A minibinder against a viral metagenome methyltransferase

A tryptophan in a loop near the N terminus marks the binding site on this methyltransferase from a viral metagenome. Two asparagines precede it, and nearby helices present a largely nonpolar surface that also carries an arginine.

Target sequence: MKMEGQYTFNNWYIPQRMMDGINRYLDYGVIPGGFLQAVICNDLMEAACRADIENRNNLPAFVAFFYHHTPSGCWGSQEKMLAWHERGGLTCN

Starting design, 78 residues: MSLMELFANQAKNIFKKFEDSSLKELAKKNEGPLKKILEFLESGDDPSPEKLEEFFELFLDFLFAMADAYKEWKKENS

Predicted structure:
């Protein structure tokens, strides 16, 4: 998936440095680092614990991005994340 | 399920885990913030941008209080 510009949700944003990991996950099913895994698996306590300060303060944007702009099959639980990985993301490779 | 409901469900689950653990005193301190988060769900209709901002700020305050306390508890009990 190709993003043009920075994703924003109300006053929150996804730091652009995080988009490569998000896009590799969406497009190819590449499992990201621990913070993004926690977001994808809908475990916000774990996400808050693993996040750096900038990501921590922008959690609503990360969740809103997956909620509004990605297939429901790629987020919401560890089972969904692993299935998305197994299929190879949007490219099904 | 709305985005606000998704976040509120997270808050309820976190609170219950703390309430059922050795961190129950911290849960009691955050019962008020949880109630405010849940009251946003009762208003019904599509929220304004200002209401969404208020909701997520309350949720983040709640989440960070619980997460920071959990990290400190782990450090003291490891």
């Amino acid at each position: 998936m190709k993003m043009e510009g920075q994703y924003t949700f109300n006053n929150w944003y996804i730091p652009q440095r995080m988009m490569d990991g998000i896009n590799r996950y969406l497009d190819y099913g590449v499992i990201p680092g621990g913070f993004l895994q926690a977001v994808i698996c809908n475990d916000l306590m774990e996400a808050a614990c693993r996040a750096d300060i900038e990501n921590r303060n922008n959690l609503p944007a990360f969740v809103a991005f997956f909620y509004h702009h990605t297939p429901s099959g790629c987020w919401g639980s560890q089972e969904k994340m692993l299935a998305w990985h197994e299929r190879g993301g949007l490219t099904c490779n | 399920m709305s985005l606000m409901e998704l976040f509120a469900n997270q808050a309820k689950n976190i609170f219950k885990k703390f309430e059922d653990s050795s961190l129950k005193e911290l849960a009691k301190k955050n019962e008020g913030p949880l109630k405010k988060i849940l009251e946003f769900l009762e208003s019904g209709d599509d929220p304004s941008p200002e209401k969404l901002e208020e909701f997520f700020e309350l949720f983040l305050d709640f989440l960070f209080a619980m997460a920071d306390a959990y990290k400190e508890w782990k450090k003291e009990n490891s």

The binder met the target mainly through its first and third helices, with the third lying against that tryptophan, W12. Each round introduced mutations into the working design, the best binder up to that point. All structures and outcomes described here were predicted computationally, and none was tested in the laboratory.

1. Q10L+F64W replaced a first-helix glutamine hydrogen-bonded to the backbone of target N42 and L44, and a third-helix phenylalanine resting on target R56. The modelled interaction became much weaker, and both mutations were discarded. The tryptophan added a hydrogen bond to target N57, but leucine could not form the backbone bonds, which may have mattered more.

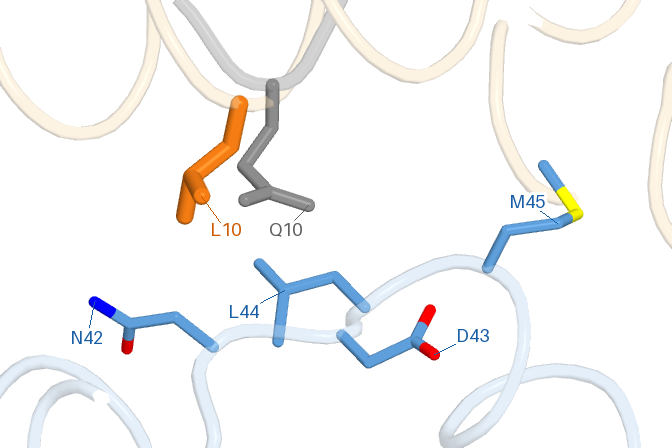
Q10L is shown beside target N42 and L44, with the old side chain gray, the new one orange and target residues blue. The close-ups each come from a single predicted structure, whose polar contacts are dashed; the description keeps to bonds found in a majority of the models.

2. I14F+L63I+F64Y+A67L altered residues touching target M45, L44/A48 and R56, respectively, and an alanine that only grazed the surface. Predicted affinity fell. Binder L67 reached target A48, C49 and R56, but binder D68 lost its salt bridge to R56 and binder F18 left M45, suggesting that added bulk displaced existing contacts.

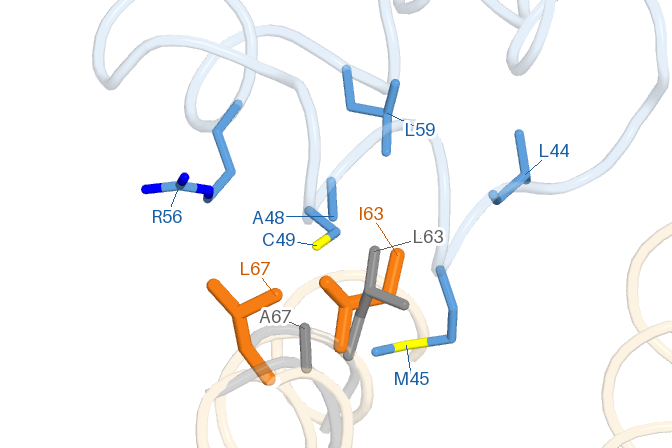
L63I and A67L are shown with target M45, A48, C49 and R56.

3. F40M+E53Q changed a second-helix residue without lasting target contact and a third-helix glutamate hydrogen-bonded to target N11. The pair came out ahead in the prediction and was carried forward. The glutamine bonded to both target N10 and N11 and lay against W12, probably helped by an amide's ability to donate as well as accept hydrogen bonds.

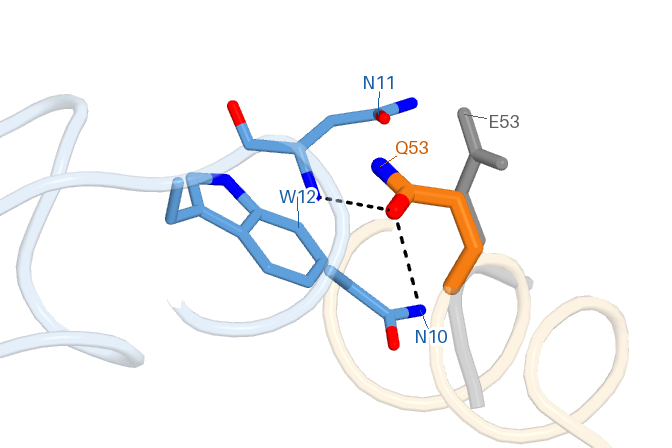
E53Q is shown with target N10, N11 and W12.

4. S2R+L3Q replaced a loop serine that brushed target Y67 and a first-helix leucine set against target F9, A64 and Y67. Predicted affinity dropped sharply. The glutamine bonded to target H68 but left F9, and binder M1 lost its backbone bond to Y67. A polar side chain seemed ill suited to this nonpolar patch.

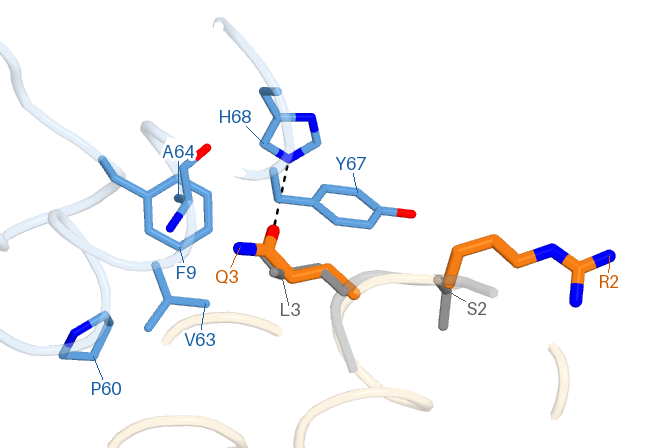
S2R and L3Q are shown with target F9, A64, Y67 and H68.

5. D68Q+Y70D changed two third-helix residues, one salt-bridged to target R56 and one touching target M45. The variant came out behind in the prediction. Neither replacement held a target contact, so the loss of charge pairing, nonpolar packing or both could account for the result.

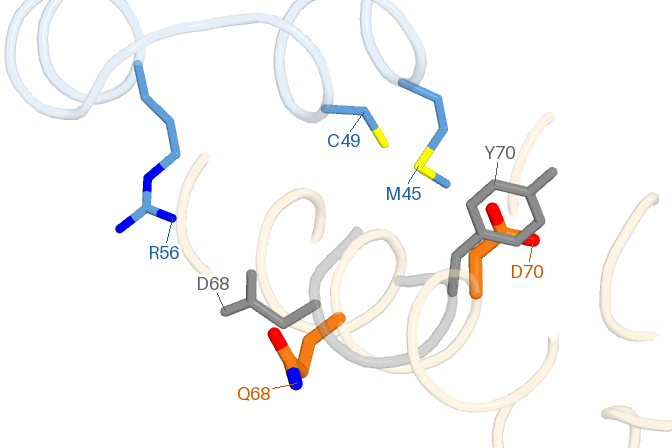
D68Q and Y70D are shown with target M45, C49 and R56.

6. L3F+F56M exchanged the leucine on target F9, A64 and Y67 and a third-helix phenylalanine on target F9, W12 and P60. Predicted affinity was essentially unchanged, and the working design stood. Binder F3 added target V63, while the methionine kept W12 and P60. Both positions apparently tolerated some variation in nonpolar shape.

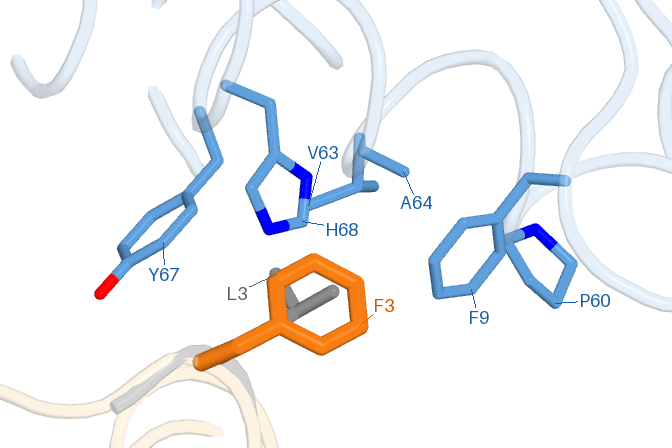
L3F is shown with target F9, V63, A64 and Y67.

7. Q10N+L26E+Y70L+S78Q altered the glutamine bonded to target N42 and L44, the tyrosine on target M45, and two residues outside the interface. The modelled interaction grew stronger, and all four were kept. The new asparagine bonded to N42 and the L44 backbone, and binder L6 gained N42, although binder positions 70 and 71 lost contact. The shorter amide may have fitted better, but its effect was not isolated.

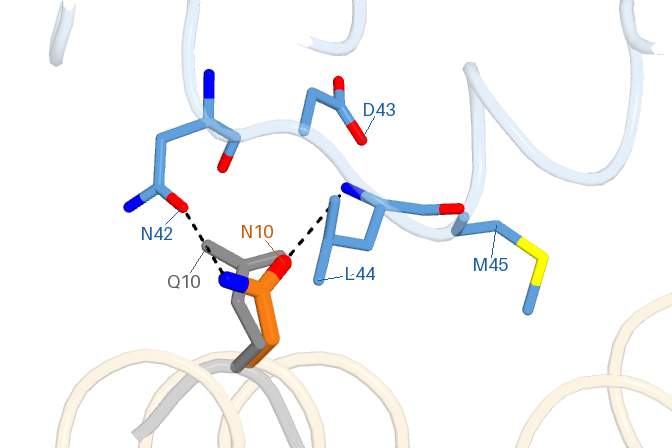
Q10N is shown with target N42 and L44.

8. E57A+L60R replaced two third-helix residues lying on target W12, the leucine also touching target P60. This design fell far behind in the prediction. Neither new residue engaged the target, and binder Q53 lost its hold on target N11. Uncovering the tryptophan and putting a charge near nonpolar surface were plausible causes.

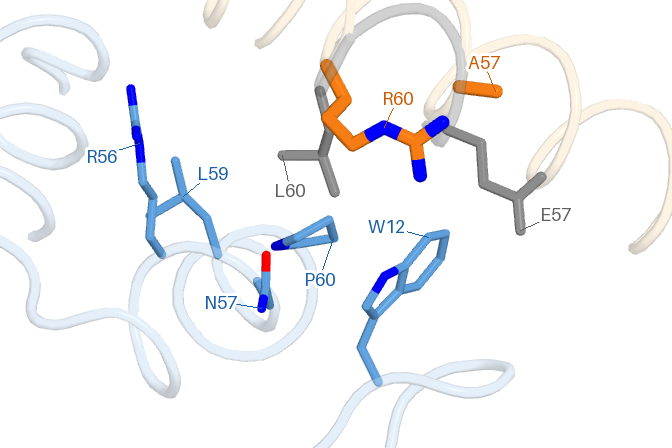
E57A and L60R are shown with target W12, R56 and P60.

9. L60I+F64W varied the leucine on target W12 and P60 and the phenylalanine on target R56. Predicted affinity declined. Isoleucine kept both partners and tryptophan added target I53 and N57, while binder E57 left W12. The contacts gave no clear explanation.

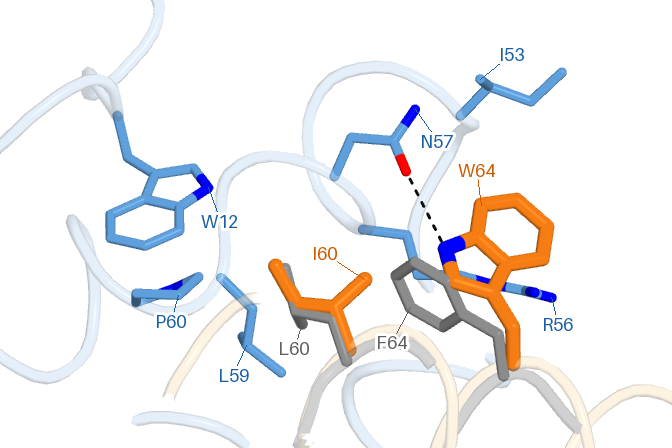
L60I and F64W are shown with target W12, I53, R56, N57 and P60.

10. Q53V+F64D changed the glutamine bonded to target N10 and N11 and the ring against target R56. A much weaker modelled interaction resulted. Aspartate formed a salt bridge with R56, but the glutamine's bonds disappeared, as did the backbone bond from binder P49 to target N10. The new charge pair probably could not offset these losses.

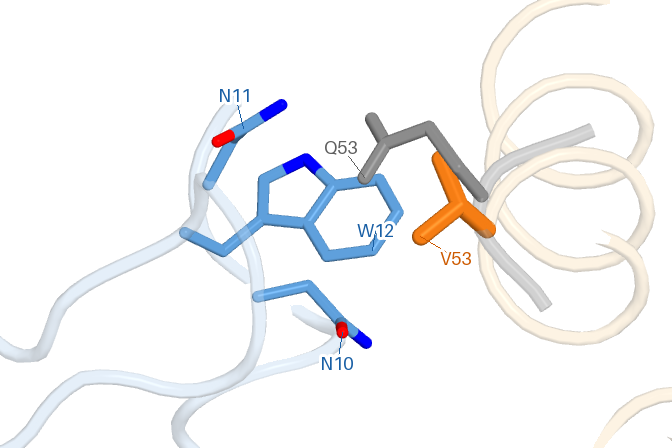
Q53V is shown with target N10, N11 and W12.

11. E57R+F64Y reversed a charge beside target W12 and added a hydroxyl to the ring on target R56. The prediction placed it behind the working design. Tyrosine gained hydrogen bonds to target R56 and N57, whereas arginine only skimmed W12. Reduced packing, or the cost of drawing a hydroxyl out of water, may have outweighed those bonds.

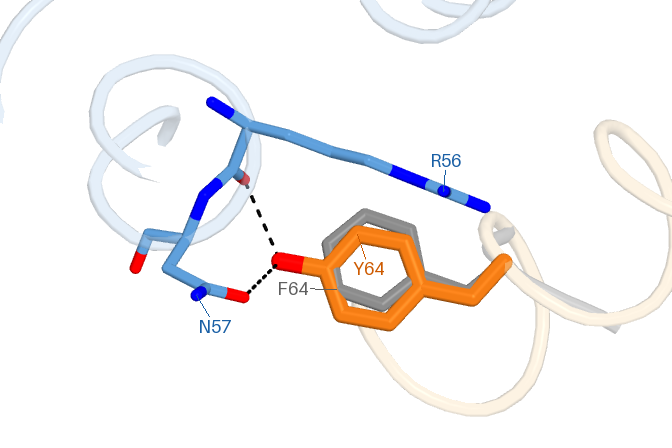
F64Y is shown with target R56 and N57.

12. L6E+E57F+F59M+F64M replaced residues touching target N42/W75, W12, L44 and R56, respectively. Predicted affinity fell steeply. Glutamate bonded to N42 and met target Y67 but left W75, and binder positions 57 and 59 largely disengaged. The loss of packing was too widespread to blame on one mutation.

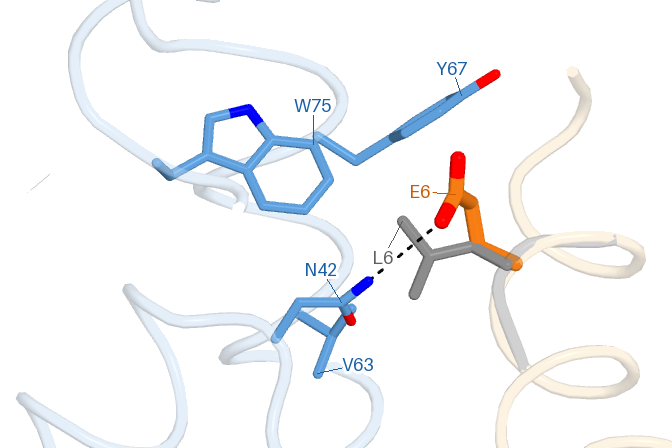
L6E is shown with target N42, Y67 and W75.

13. L6H+F7W+F56V+F59V changed the leucine on target N42 and W75 and three phenylalanines that together covered target F9, W12, L44, P60 and V63. The modelled interaction stayed about level, and the set was not adopted. Histidine kept W75 and bonded to N42, and tryptophan preserved its predecessor's contacts, while the valines gave up F9 and L44. Gains and losses may have cancelled.

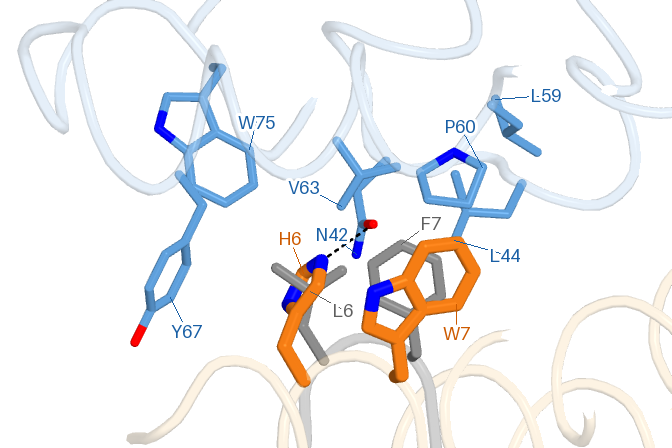
L6H and F7W are shown with target N42, L44, P60, V63 and W75.

14. L6I+K71M exchanged the same first-helix leucine on target N42 and W75 and a third-helix lysine that by then had no stable partner. Predicted affinity rose, and both entered the working design. Isoleucine lay against target Y67 and W75, methionine reached target C49, and binder L3 gained target V63. Added nonpolar contact at both ends of the interface was the likely reason.

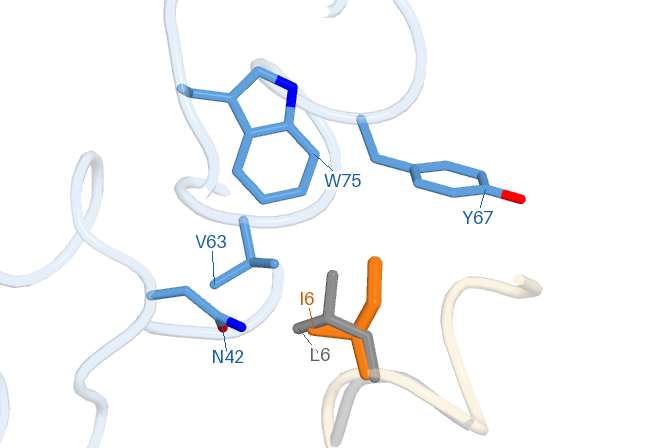
L6I is shown with target V63, Y67 and W75.

15. L3E+F56M+E57R+F64K altered the leucine on target F9, V63, A64 and Y67, two residues on target W12, and the ring on target R56. The modelled interaction weakened. Glutamate bonded to target H68 but lost V63 and A64, the new arginine left W12, and lysine sat close to R56. Lost packing and repulsion between like charges could both have contributed.

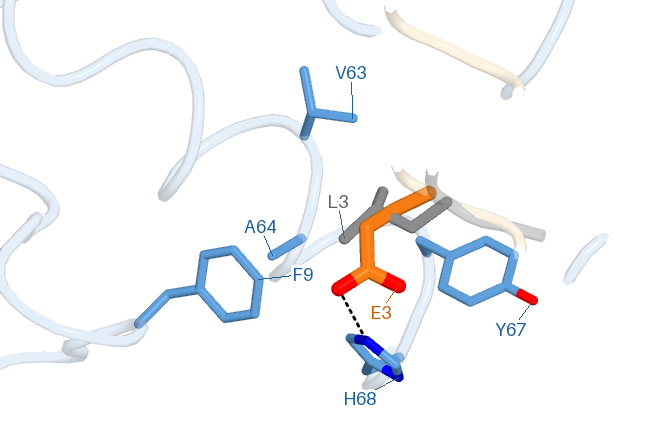
L3E is shown with target F9, V63, A64, Y67 and H68.

16. N9D+K51E placed acidic residues at first- and third-helix positions that had no lasting target contact. Predicted affinity hardly moved, and neither was retained. The replacements also stayed clear of the target, which presumably explained the result.

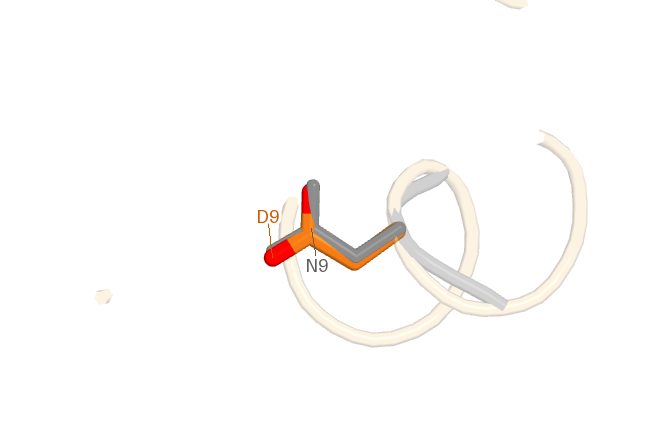
N9D is shown with no target residue near enough to be drawn.

17. E57D+L60F+L63D+M71K changed third-helix residues touching target W12, W12/P60, A48 and C49, respectively. The variant trailed far behind in the prediction. Binder positions 57 and 60 both left W12, the phenylalanine settling on target L59 and P60, and lysine lost C49. Binder D63 bonded to the target M45 backbone, probably too little compensation for a charge on nonpolar surface.

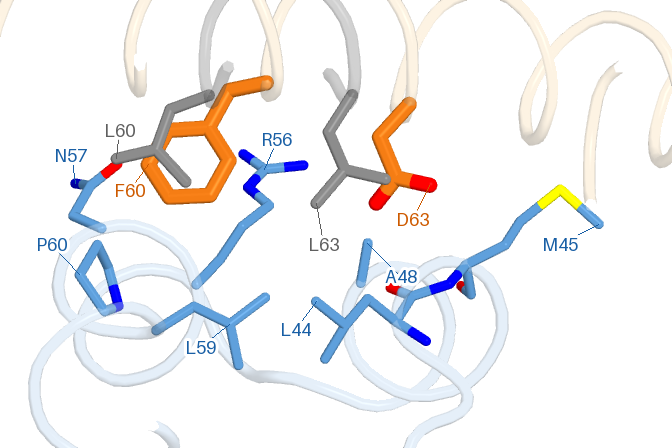
L60F and L63D are shown with target M45, A48, L59 and P60.

18. L3Y+F56Y put tyrosine in place of the leucine on target F9, V63, A64 and Y67 and the phenylalanine on target F9, W12 and P60. There was a large fall in predicted affinity. Binder Y3 kept its partners and bonded to the P60 backbone, but binder Y56 lost P60 and binder E57 lost W12. Since phenylalanine had been tolerated at both positions, one or both hydroxyls were likely responsible.

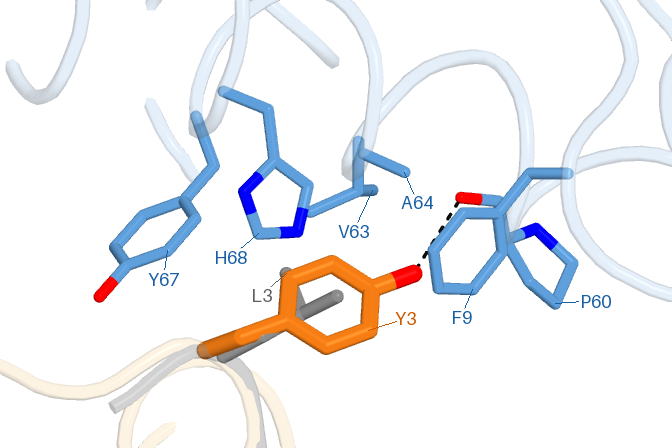
L3Y is shown with target F9, P60, V63, A64 and Y67.

19. I6Y+Q53L+F56I+F64G replaced residues contacting target Y67/W75, N10/N11/W12, F9/W12/P60 and R56, respectively. The modelled interaction was far weaker. Tyrosine bonded to target N42 and isoleucine kept the old contacts, but the hydrogen bonds to target N10 and N11 vanished and glycine scarcely reached R56. Those losses plausibly dominated, and glycine may also have loosened the helix.

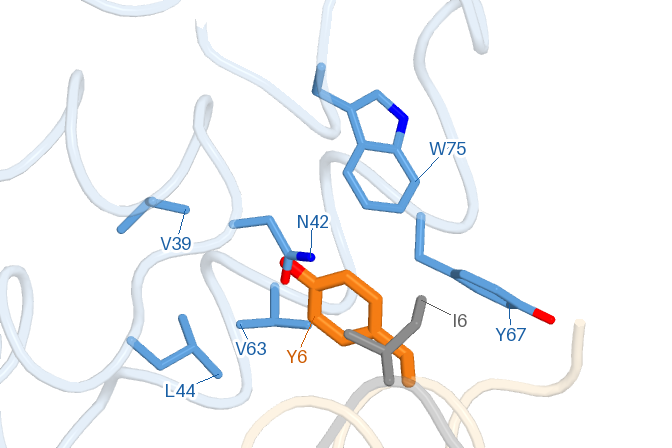
I6Y is shown with target N42, V63 and W75.

The best design came from round 14. It carried L6I+Q10N+L26E+F40M+E53Q+Y70L+K71M+S78Q, had a confidently modelled interface, and finished far ahead of the start in the prediction.

Final design: MSLMEIFANNAKNIFKKFEDSSLKEEAKKNEGPLKKILEMLESGDDPSPEKLQEFFELFLDFLFAMADALMEWKKENQ

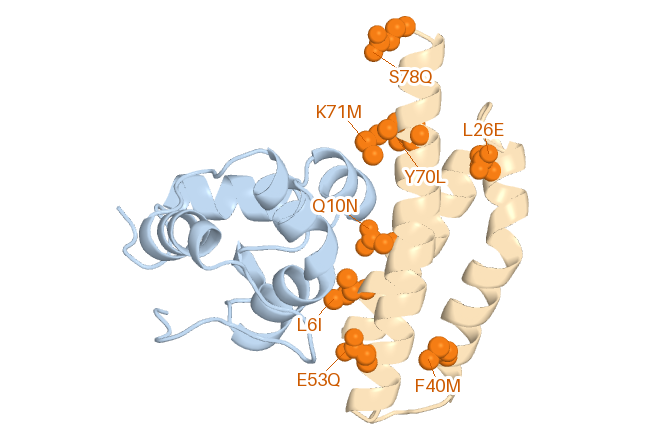
The final complex is shown with the target pale blue, the binder pale orange and side chains that differ from the start as orange spheres.

Because mutations always came in groups, preferences at single positions remained inferences. The predictions favored a broad nonpolar face. On the binder's first helix, L3, I6 and F7 covered target F9, L44, P60, V63, A64, Y67 and W75. On its third, F56 and L60 held target W12 and P60, with E57 also against W12, while L63 and M71 met target A48 and C49. Polar groups were favored where they had specific partners: asparagine at binder position 10 for target N42 and the L44 backbone, glutamine at 53 for target N10 and N11, and aspartate at 68, alongside phenylalanine at 64, for target R56.

The predictions disfavored designs with polar groups at binder position 3, charges at 6, 60 or 63, nonpolar replacements for either amide, or any of the substitutions tried at 57, 60 and 64. Across the site, they favored preserving packing, especially around target W12, over adding hydrogen bonds to target N57 or H68.